Side-chain changes in an antibody Fv designed against glycine cleavage system H protein

The target is a bacterial glycine cleavage system H protein: MSLVMNKFYYTEEHEWLKVEEGNIAVVGITDHAQDSLGDIVFLEMPKEGEDFTQGDEIGVIESVKTVSNLYIPVSGSIIEVNSDVVEDPAFVNSSPYDEGWLVRIEMTEPSELEDLLSADDYTELISKEE

The starting Fv, with its heavy chain (HC) and light chain (LC) each numbered sequentially, is: VH: QVQLQESGPGLVKPSETLSLTCTVSGFPVSLYERHWVRQAPGKGLEWLGVIRRSGRTKYNTPFTSRLTISVDTSKNQFSLKLSSVTAADTAVYYCARGPFGALEHWGQGTLVTVSS VL: EIVLTQSPDFQSVTPKEKVTITCRASQSVSTRLHWYQQKPDQSPKLLIKHATTLQSGIPSRFSGSGSGTDFTLTINSLEAEDAATYYCQQFRGYISTFGQGTKLEIK

Folding the sequences together gives this model.
């Protein structure tokens, strides 16, 4: 059974978003997503300073099985990329919600959080895939 | 699995309100955003609008004064109302959904004819 | 409003040929460009999302490319069942728009 973190926001594409301080948020992929993908071997991440609109493709995640896109959950600017996971993508598999975070963003339209799934909504969504 | 089905009157008189319902099965309607798209006979696809999970709507510019999209969670449905219709509103109407507007699921479509 | 212009409007093609359809946006849509196939009397079917990502269940002869303003849908080795009208769609702008469509017929 996949782990889902309370107080995080989720997308239908299996990204999570955690609000930190002010308009700063952290983005990664869910435990469900990393389990479905298998061993992750390569990450292509955006450049720091790039601006994106909600739903834009911001990166690529390559596993031994397949290639998947990373979509930004809300509009924002990339302020930090996790260099540890770029060097060792296995952190995404072993610690998807903590050490396996992918990007930190400054949200430019925080009201867009209202469009995202809660933990309960996401749990219901992935339960239908079983 | 999610399935969408449009329903409503196939004939509407000019100046009246066109009203359609999309019935969703497989998941609660509240879990995803809901779109309406139409296609006049022999013509291309025209996006009408969306209601987001938050309840906020976005309508295509020509329709902002005439279009209402709403949700009825108790019936697992969402609806379209287009007021003051003319013959130009004759079209097949589709309900659709998908993440970030990539419309992965479509209803079968229903033809609405506006005739005086 | 972001206008999408497809080329060509119509093309008659021979089976097994390579077919390309283009879509140009009036301003950048990044990769927020999707392709649909519509056969007569049927609902549209999503083929490719986000410019390049092939939908599950769609044959690998379909591929998409492009970013920004210029996008291409390619059908490698056309089959008779590919006779249809094809549409591009963007949803990077405040509202979504579709291209005017490209009709493919088989000779």

Every structure and every effect on binding reported here rests on computational prediction rather than measurement.

In the first round the binder is changed by HC Ser54 to Arg and HC Arg56 to Ser, and a large impairment of binding is predicted. In the starting design, the parent here, HC Ser54 hydrogen-bonds to target Asp115, while HC Arg56 forms salt bridges with target Glu114 and Asp115 and bonds to the backbone of target Ser111. The variant cannot be placed reliably on the target. Since the swap preserves net charge, the position of the arginine seems to matter.

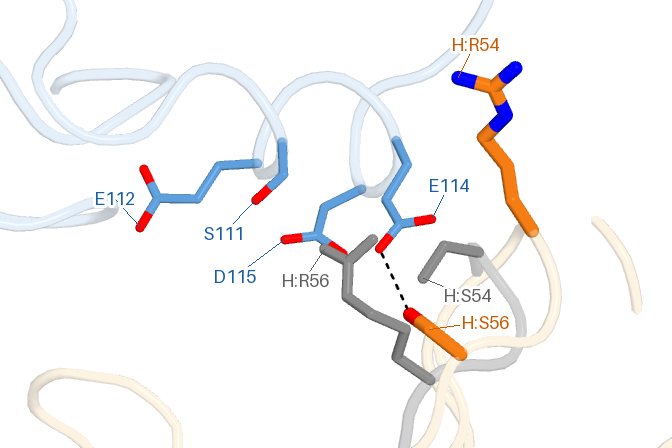
HC Ser54 to Arg and HC Arg56 to Ser, with old side chains in gray, new ones in orange, and target Ser111, Glu112, Glu114 and Asp115 in blue. Throughout, dashed lines are the polar contacts of just the one model drawn; a bond that most other predictions lack is treated as absent in the text.

HC Arg97 to Asn greatly weakens predicted binding. The arginine forms a salt bridge with target Glu12, whereas the shorter, neutral asparagine finds no lasting partner. Contacts shift elsewhere, and new hydrogen bonds to target Glu12, Glu57 and Lys128 do not compensate. Removing a positive charge beside an acidic loop is a plausible cause.

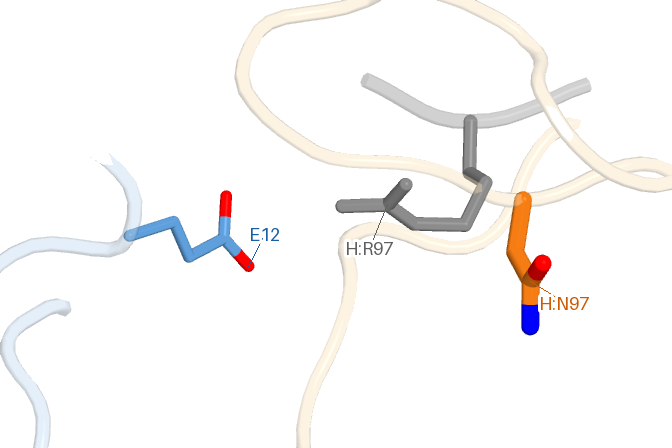
HC Arg97 to Asn, with target Glu12.

Under HC Arg52 to Asn and LC Thr53 to Leu, modelled binding is far worse. In the parent, HC Arg52 lies against target Asp115 and LC Thr53 hydrogen-bonds to target Asn69. The changes remove a charge and a hydroxyl, but the variant has no dependable pose, and their effects cannot be separated.

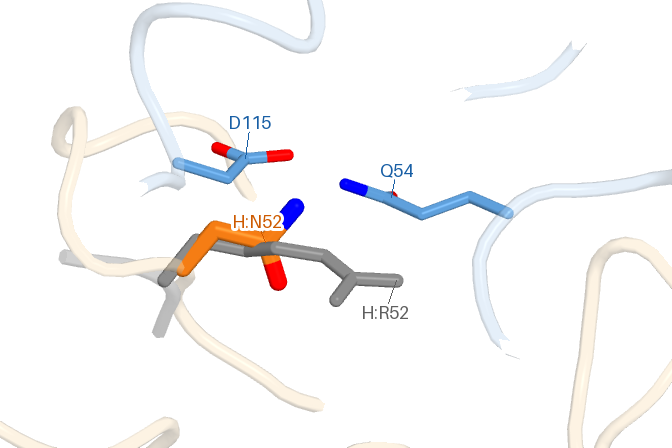
HC Arg52 to Asn, with target Gln54 and Asp115.

When HC Leu31 to Tyr with LC Arg92 to Trp is set against the parent, the predicted advantage lies heavily with the parent. There, HC Leu31 rests against target Asp121 and Glu124, and LC Arg92 makes a hydrogen bond to target Thr53 and a salt bridge to target Asp56. Added bulk and lost charge could both contribute, although the variant's placement is too uncertain to tell.

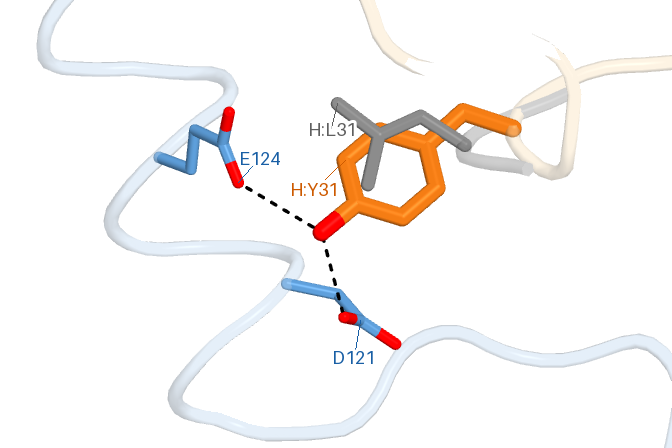
HC Leu31 to Tyr, with target Asp121 and Glu124.

The LC Ser30 to His variant is predicted to bind better and becomes the parent. Serine has no persistent contact with the target, while histidine just grazes target Asp56. The larger polar ring may extend the edge of the interface, but so faint a contact hardly explains the gain.

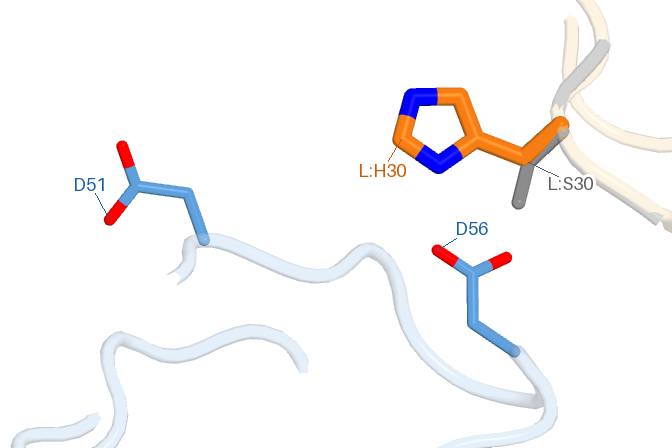
LC Ser30 to His, with target Asp51 and Asp56.

The binder is next changed by HC Gly26 to Asp and LC Arg92 to Tyr, and predicted binding is impaired. HC Asp26 makes a backbone hydrogen bond to target Lys128, which glycine only brushes. LC Tyr92 keeps the hydrogen bond to target Thr53 but gives up the salt bridge to target Asp56. That loss may outweigh the new hydrogen bonds, which include one from LC His30 to the same aspartate. Neither change is kept.

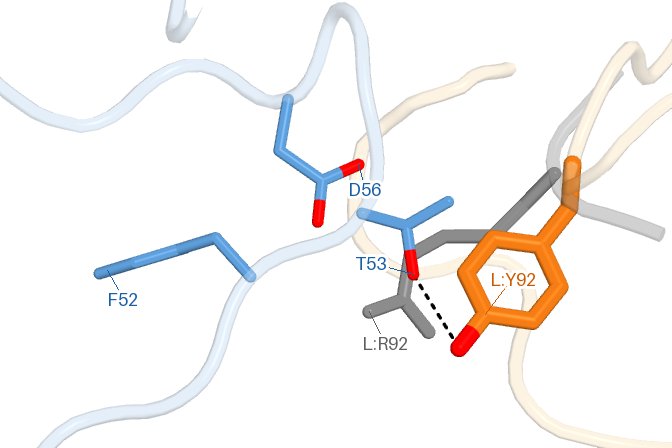
LC Arg92 to Tyr, with target Phe52, Thr53 and Asp56.

LC Arg32 to Asn together with LC Phe91 to Gly strengthens predicted binding, and both pass into the parent. LC Arg32 lies across target Gly55, bonds to the backbone of target Gln54 and forms a salt bridge with target Asp56. Asparagine simply hydrogen-bonds to that aspartate. LC position 91 has no stable target contact in either form, and LC Arg92 loses its hydrogen bond to target Thr53. These thinner contacts do not account for the improvement, though smaller side chains might let the LC loops settle more easily.

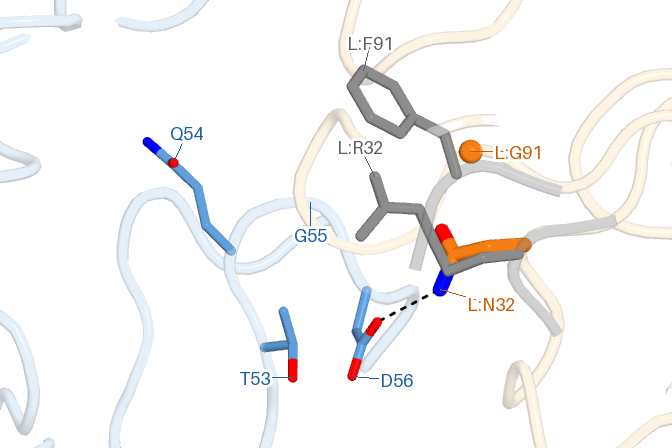
LC Arg32 to Asn and LC Phe91 to Gly, with target Thr53, Gln54, Gly55 and Asp56.

Under HC Ser30 to Arg and HC Ala102 to Val, computed binding is better, and this variant becomes the parent. Where serine makes no sustained contact, HC Arg30 forms salt bridges with target Asp121 and Glu124. These acids lie about one helical turn apart, a spacing that suits the broad guanidinium group. HC position 102 does not engage the target before or after, so the arginine is the likelier contributor, although the round does not isolate it.

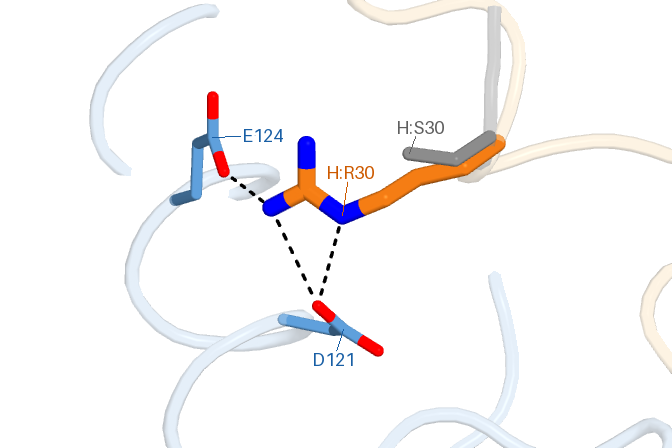
HC Ser30 to Arg, with target Asp121 and Glu124.

Comparing HC Tyr32 to Arg plus LC Arg92 to Leu with this parent gives the parent a large predicted advantage. HC Arg32 keeps the tyrosine's contact with target Glu12 and adds a salt bridge to it. LC Leu92 still touches target Thr53 but cannot pair with target Asp56, and HC Arg53 and HC Ser54 lose backbone hydrogen bonds with target Asp115. A salt bridge gained at one site apparently need not repay one lost at another.

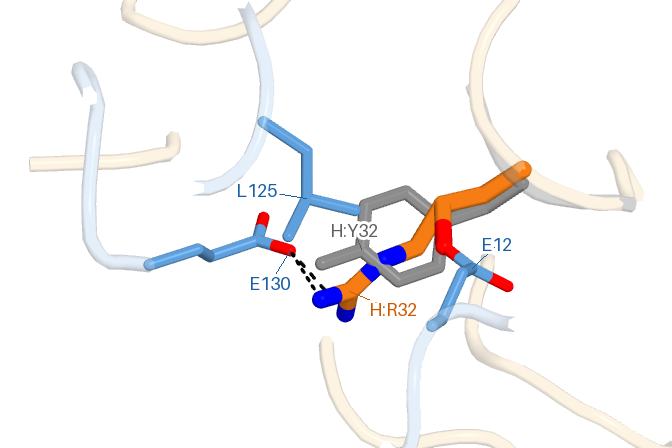
HC Tyr32 to Arg, with target Glu12, Leu125 and Glu130.

The variant carrying HC Arg53 to Glu and HC Ser54 to Met is expected to bind far worse. In the parent, HC Arg53 bonds to the backbone of target Asp115 and Leu116, leans on target Leu117 and pairs with target Asp121, while HC Ser54 hydrogen-bonds to target Asp115. No reliable arrangement emerges for the variant. Glutamate would probably be repelled by these acids, and methionine puts a long nonpolar chain in place of a hydroxyl.

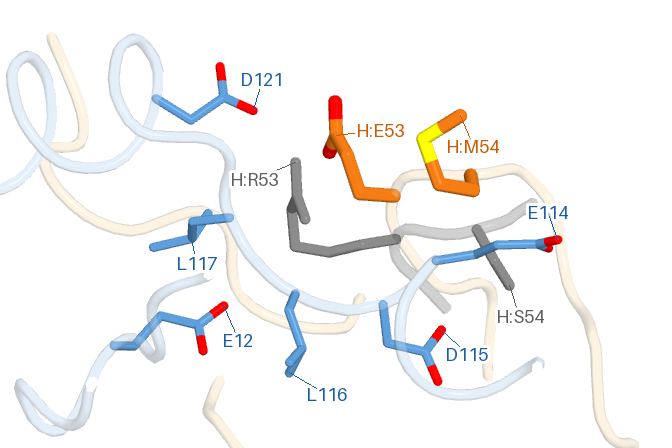
HC Arg53 to Glu and HC Ser54 to Met, laid onto the parent's pose, with target Glu114, Asp115, Leu116, Leu117 and Asp121.

With the binder changed by HC Arg52 to Leu and HC Ser54 to Thr, the prediction is impaired binding. HC Arg52 in the current parent has a hydrogen bond to target Gln54 and a salt bridge to target Asp115, and leucine can make neither. Threonine retains a hydroxyl yet only skims target Glu114 and Asp115, without the serine's hydrogen bonds. Nearby, HC Arg56 loses its bonds to target Ser111 and Glu114, suggesting that the whole CDR-H2 loop sits less snugly.

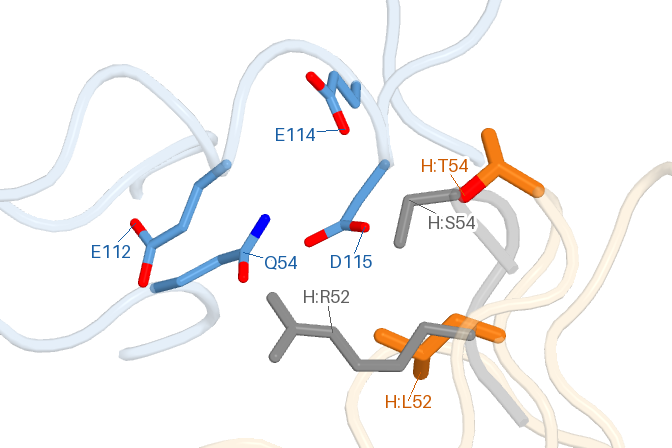
HC Arg52 to Leu and HC Ser54 to Thr, with target Gln54, Glu112, Glu114 and Asp115.

HC Phe100 to Tyr weakens modelled binding. This CDR-H3 ring sits among target Thr11, Glu13, Gly55 and Tyr71. Tyrosine gains a hydrogen bond to target Glu15 but loses the contact with target Thr11. Accommodating the hydroxyl may cost more in packing and desolvation than the bond returns.

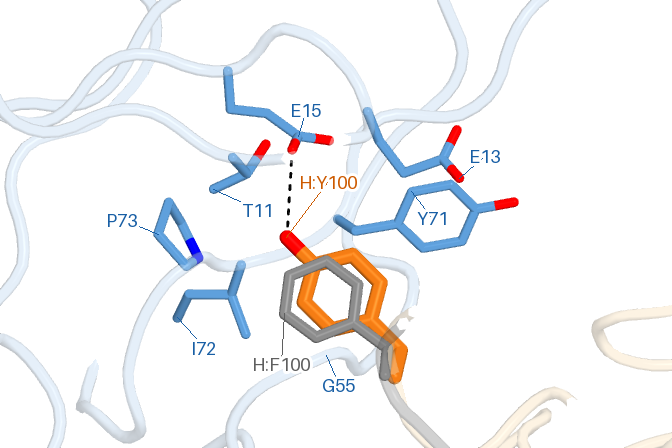
HC Phe100 to Tyr, with target Thr11, Glu13, Glu15, Gly55 and Tyr71.

Under HC Leu31 to Lys, predicted binding is worse. Leucine lies against target Asp121 and Leu125, and lysine trades the latter contact for salt bridges to target Asp121 and Glu124. Because HC Arg30 already pairs with both acids, another cation may add too little to offset the lost hydrophobic contact.

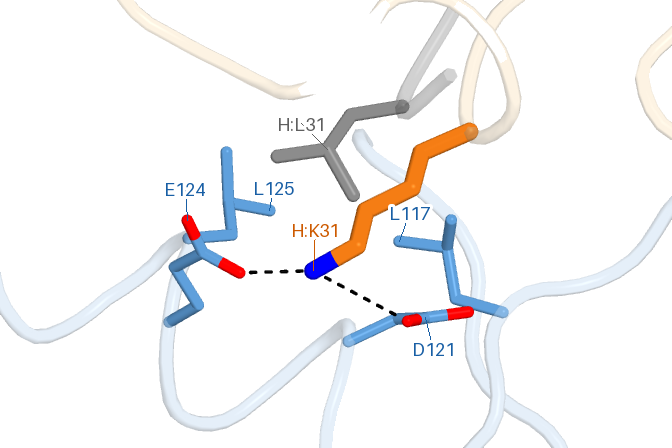
HC Leu31 to Lys, with target Leu117, Asp121, Glu124 and Leu125.

Weighed against HC Pro28 to Lys with LC His50 to Phe, the parent has the computed advantage. Proline sits against target Glu124 and Lys128, whereas lysine scarcely reaches the glutamate and forms no salt bridge. Either ring at LC position 50 contacts target Tyr71. Lost proline packing is the more visible difference, but the lysine's charge or the loss of histidine's polarity could equally matter.

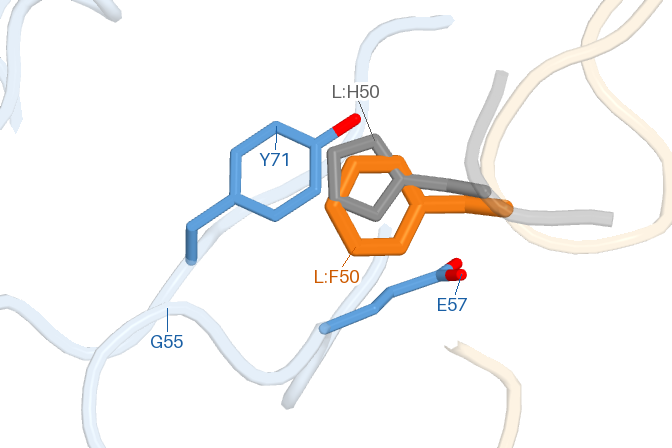
LC His50 to Phe, with target Gly55, Glu57 and Tyr71.

The variant with HC Pro28 to Ser and HC Tyr32 to Phe is predicted to bind about as well as the parent, which is retained. Serine keeps only a marginal contact with target Glu124, while phenylalanine stays against target Glu12 and also reaches target Leu125. Added nonpolar contact may offset the loss of the proline, or both changes may be nearly neutral.

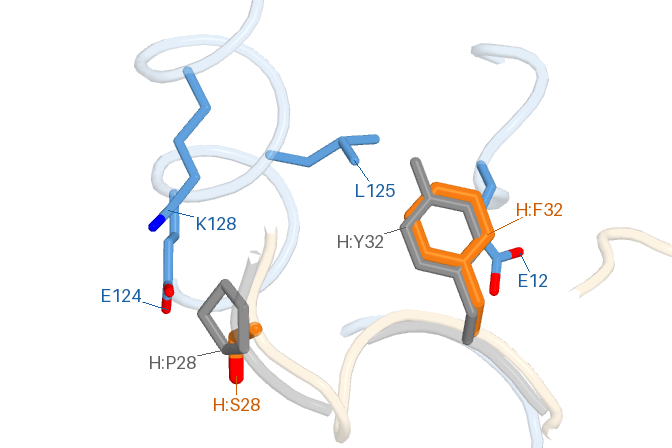
HC Pro28 to Ser and HC Tyr32 to Phe, with target Glu12, Glu124, Leu125 and Lys128.

The binder is then changed by HC Tyr32 to Glu, and impaired binding is predicted. The tyrosine rests on target Glu12, but glutamate holds no contact with the target. Loss of the ring and repulsion between carboxylates are both plausible causes, and a regained salt bridge from HC Arg97 to target Glu12 does not make up the difference.

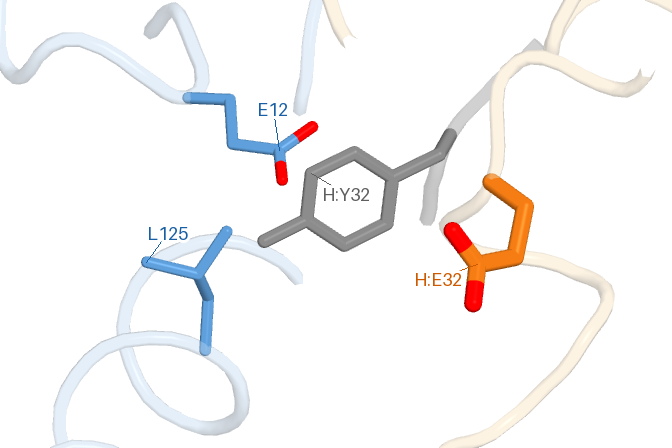
HC Tyr32 to Glu, with target Glu12 and Leu125.

HC Leu31 to Val weakens predicted binding. Leucine's packing against target Asp121 and Leu125 gives way to glancing contacts with target Glu12, Leu117 and Leu125, and HC Arg52 loses its hydrogen bond to target Gln54. Taken with the lysine variant, this suggests that the position needs both nonpolar character and sufficient reach.

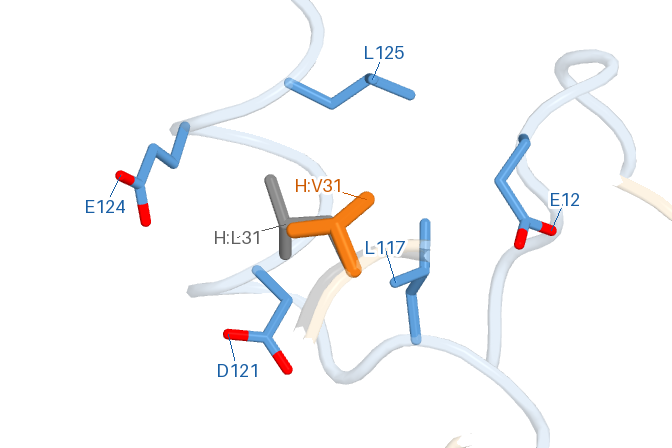
HC Leu31 to Val, with target Glu12, Leu117, Asp121, Glu124 and Leu125.

The best design overall is the parent established in the eighth round, carrying HC Ser30 to Arg, HC Ala102 to Val, LC Ser30 to His, LC Arg32 to Asn and LC Phe91 to Gly. It is predicted to bind far better than the starting design, and its interface is modelled with confidence.

Its sequence is: VH: QVQLQESGPGLVKPSETLSLTCTVSGFPVRLYERHWVRQAPGKGLEWLGVIRRSGRTKYNTPFTSRLTISVDTSKNQFSLKLSSVTAADTAVYYCARGPFGVLEHWGQGTLVTVSS VL: EIVLTQSPDFQSVTPKEKVTITCRASQSVHTNLHWYQQKPDQSPKLLIKHATTLQSGIPSRFSGSGSGTDFTLTINSLEAEDAATYYCQQGRGYISTFGQGTKLEIK

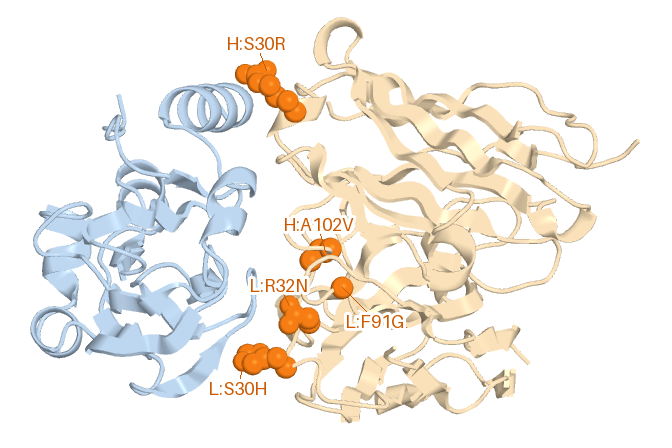
The whole final complex, with the target in pale blue, the binder in pale orange and side chains that differ from the start as orange spheres.

The predictions favor a binder that meets this acidic surface with well-placed arginines. HC Arg52, Arg53 and Arg56, with a small hydrogen-bonding serine at HC position 54, engage the target from Ser111 to Asp121. HC Arg30 spans target Asp121 and Glu124, and LC Arg92 pairs with target Asp56. Every variant lacking LC Arg92 fares worse, although the evidence for all these positions comes from paired changes. Arginine is also preferred to asparagine at HC position 97, even though its salt bridge is absent from the final model.

Between the charges, the predictions favor close packing: phenylalanine at HC position 100, leucine at HC position 31 against target Leu125, and an aromatic ring at HC position 32 against target Glu12. Around target Asp56 they favor polar side chains of moderate size, namely LC His30, which in the final model also contacts target Phe52 and Glu57, and LC Asn32 in combination with LC Gly91. They disfavor new acidic residues facing the target's carboxylates, removal or relocation of the CDR-H2 arginines, and new hydrogen bonds or salt bridges that come at the expense of existing nonpolar packing.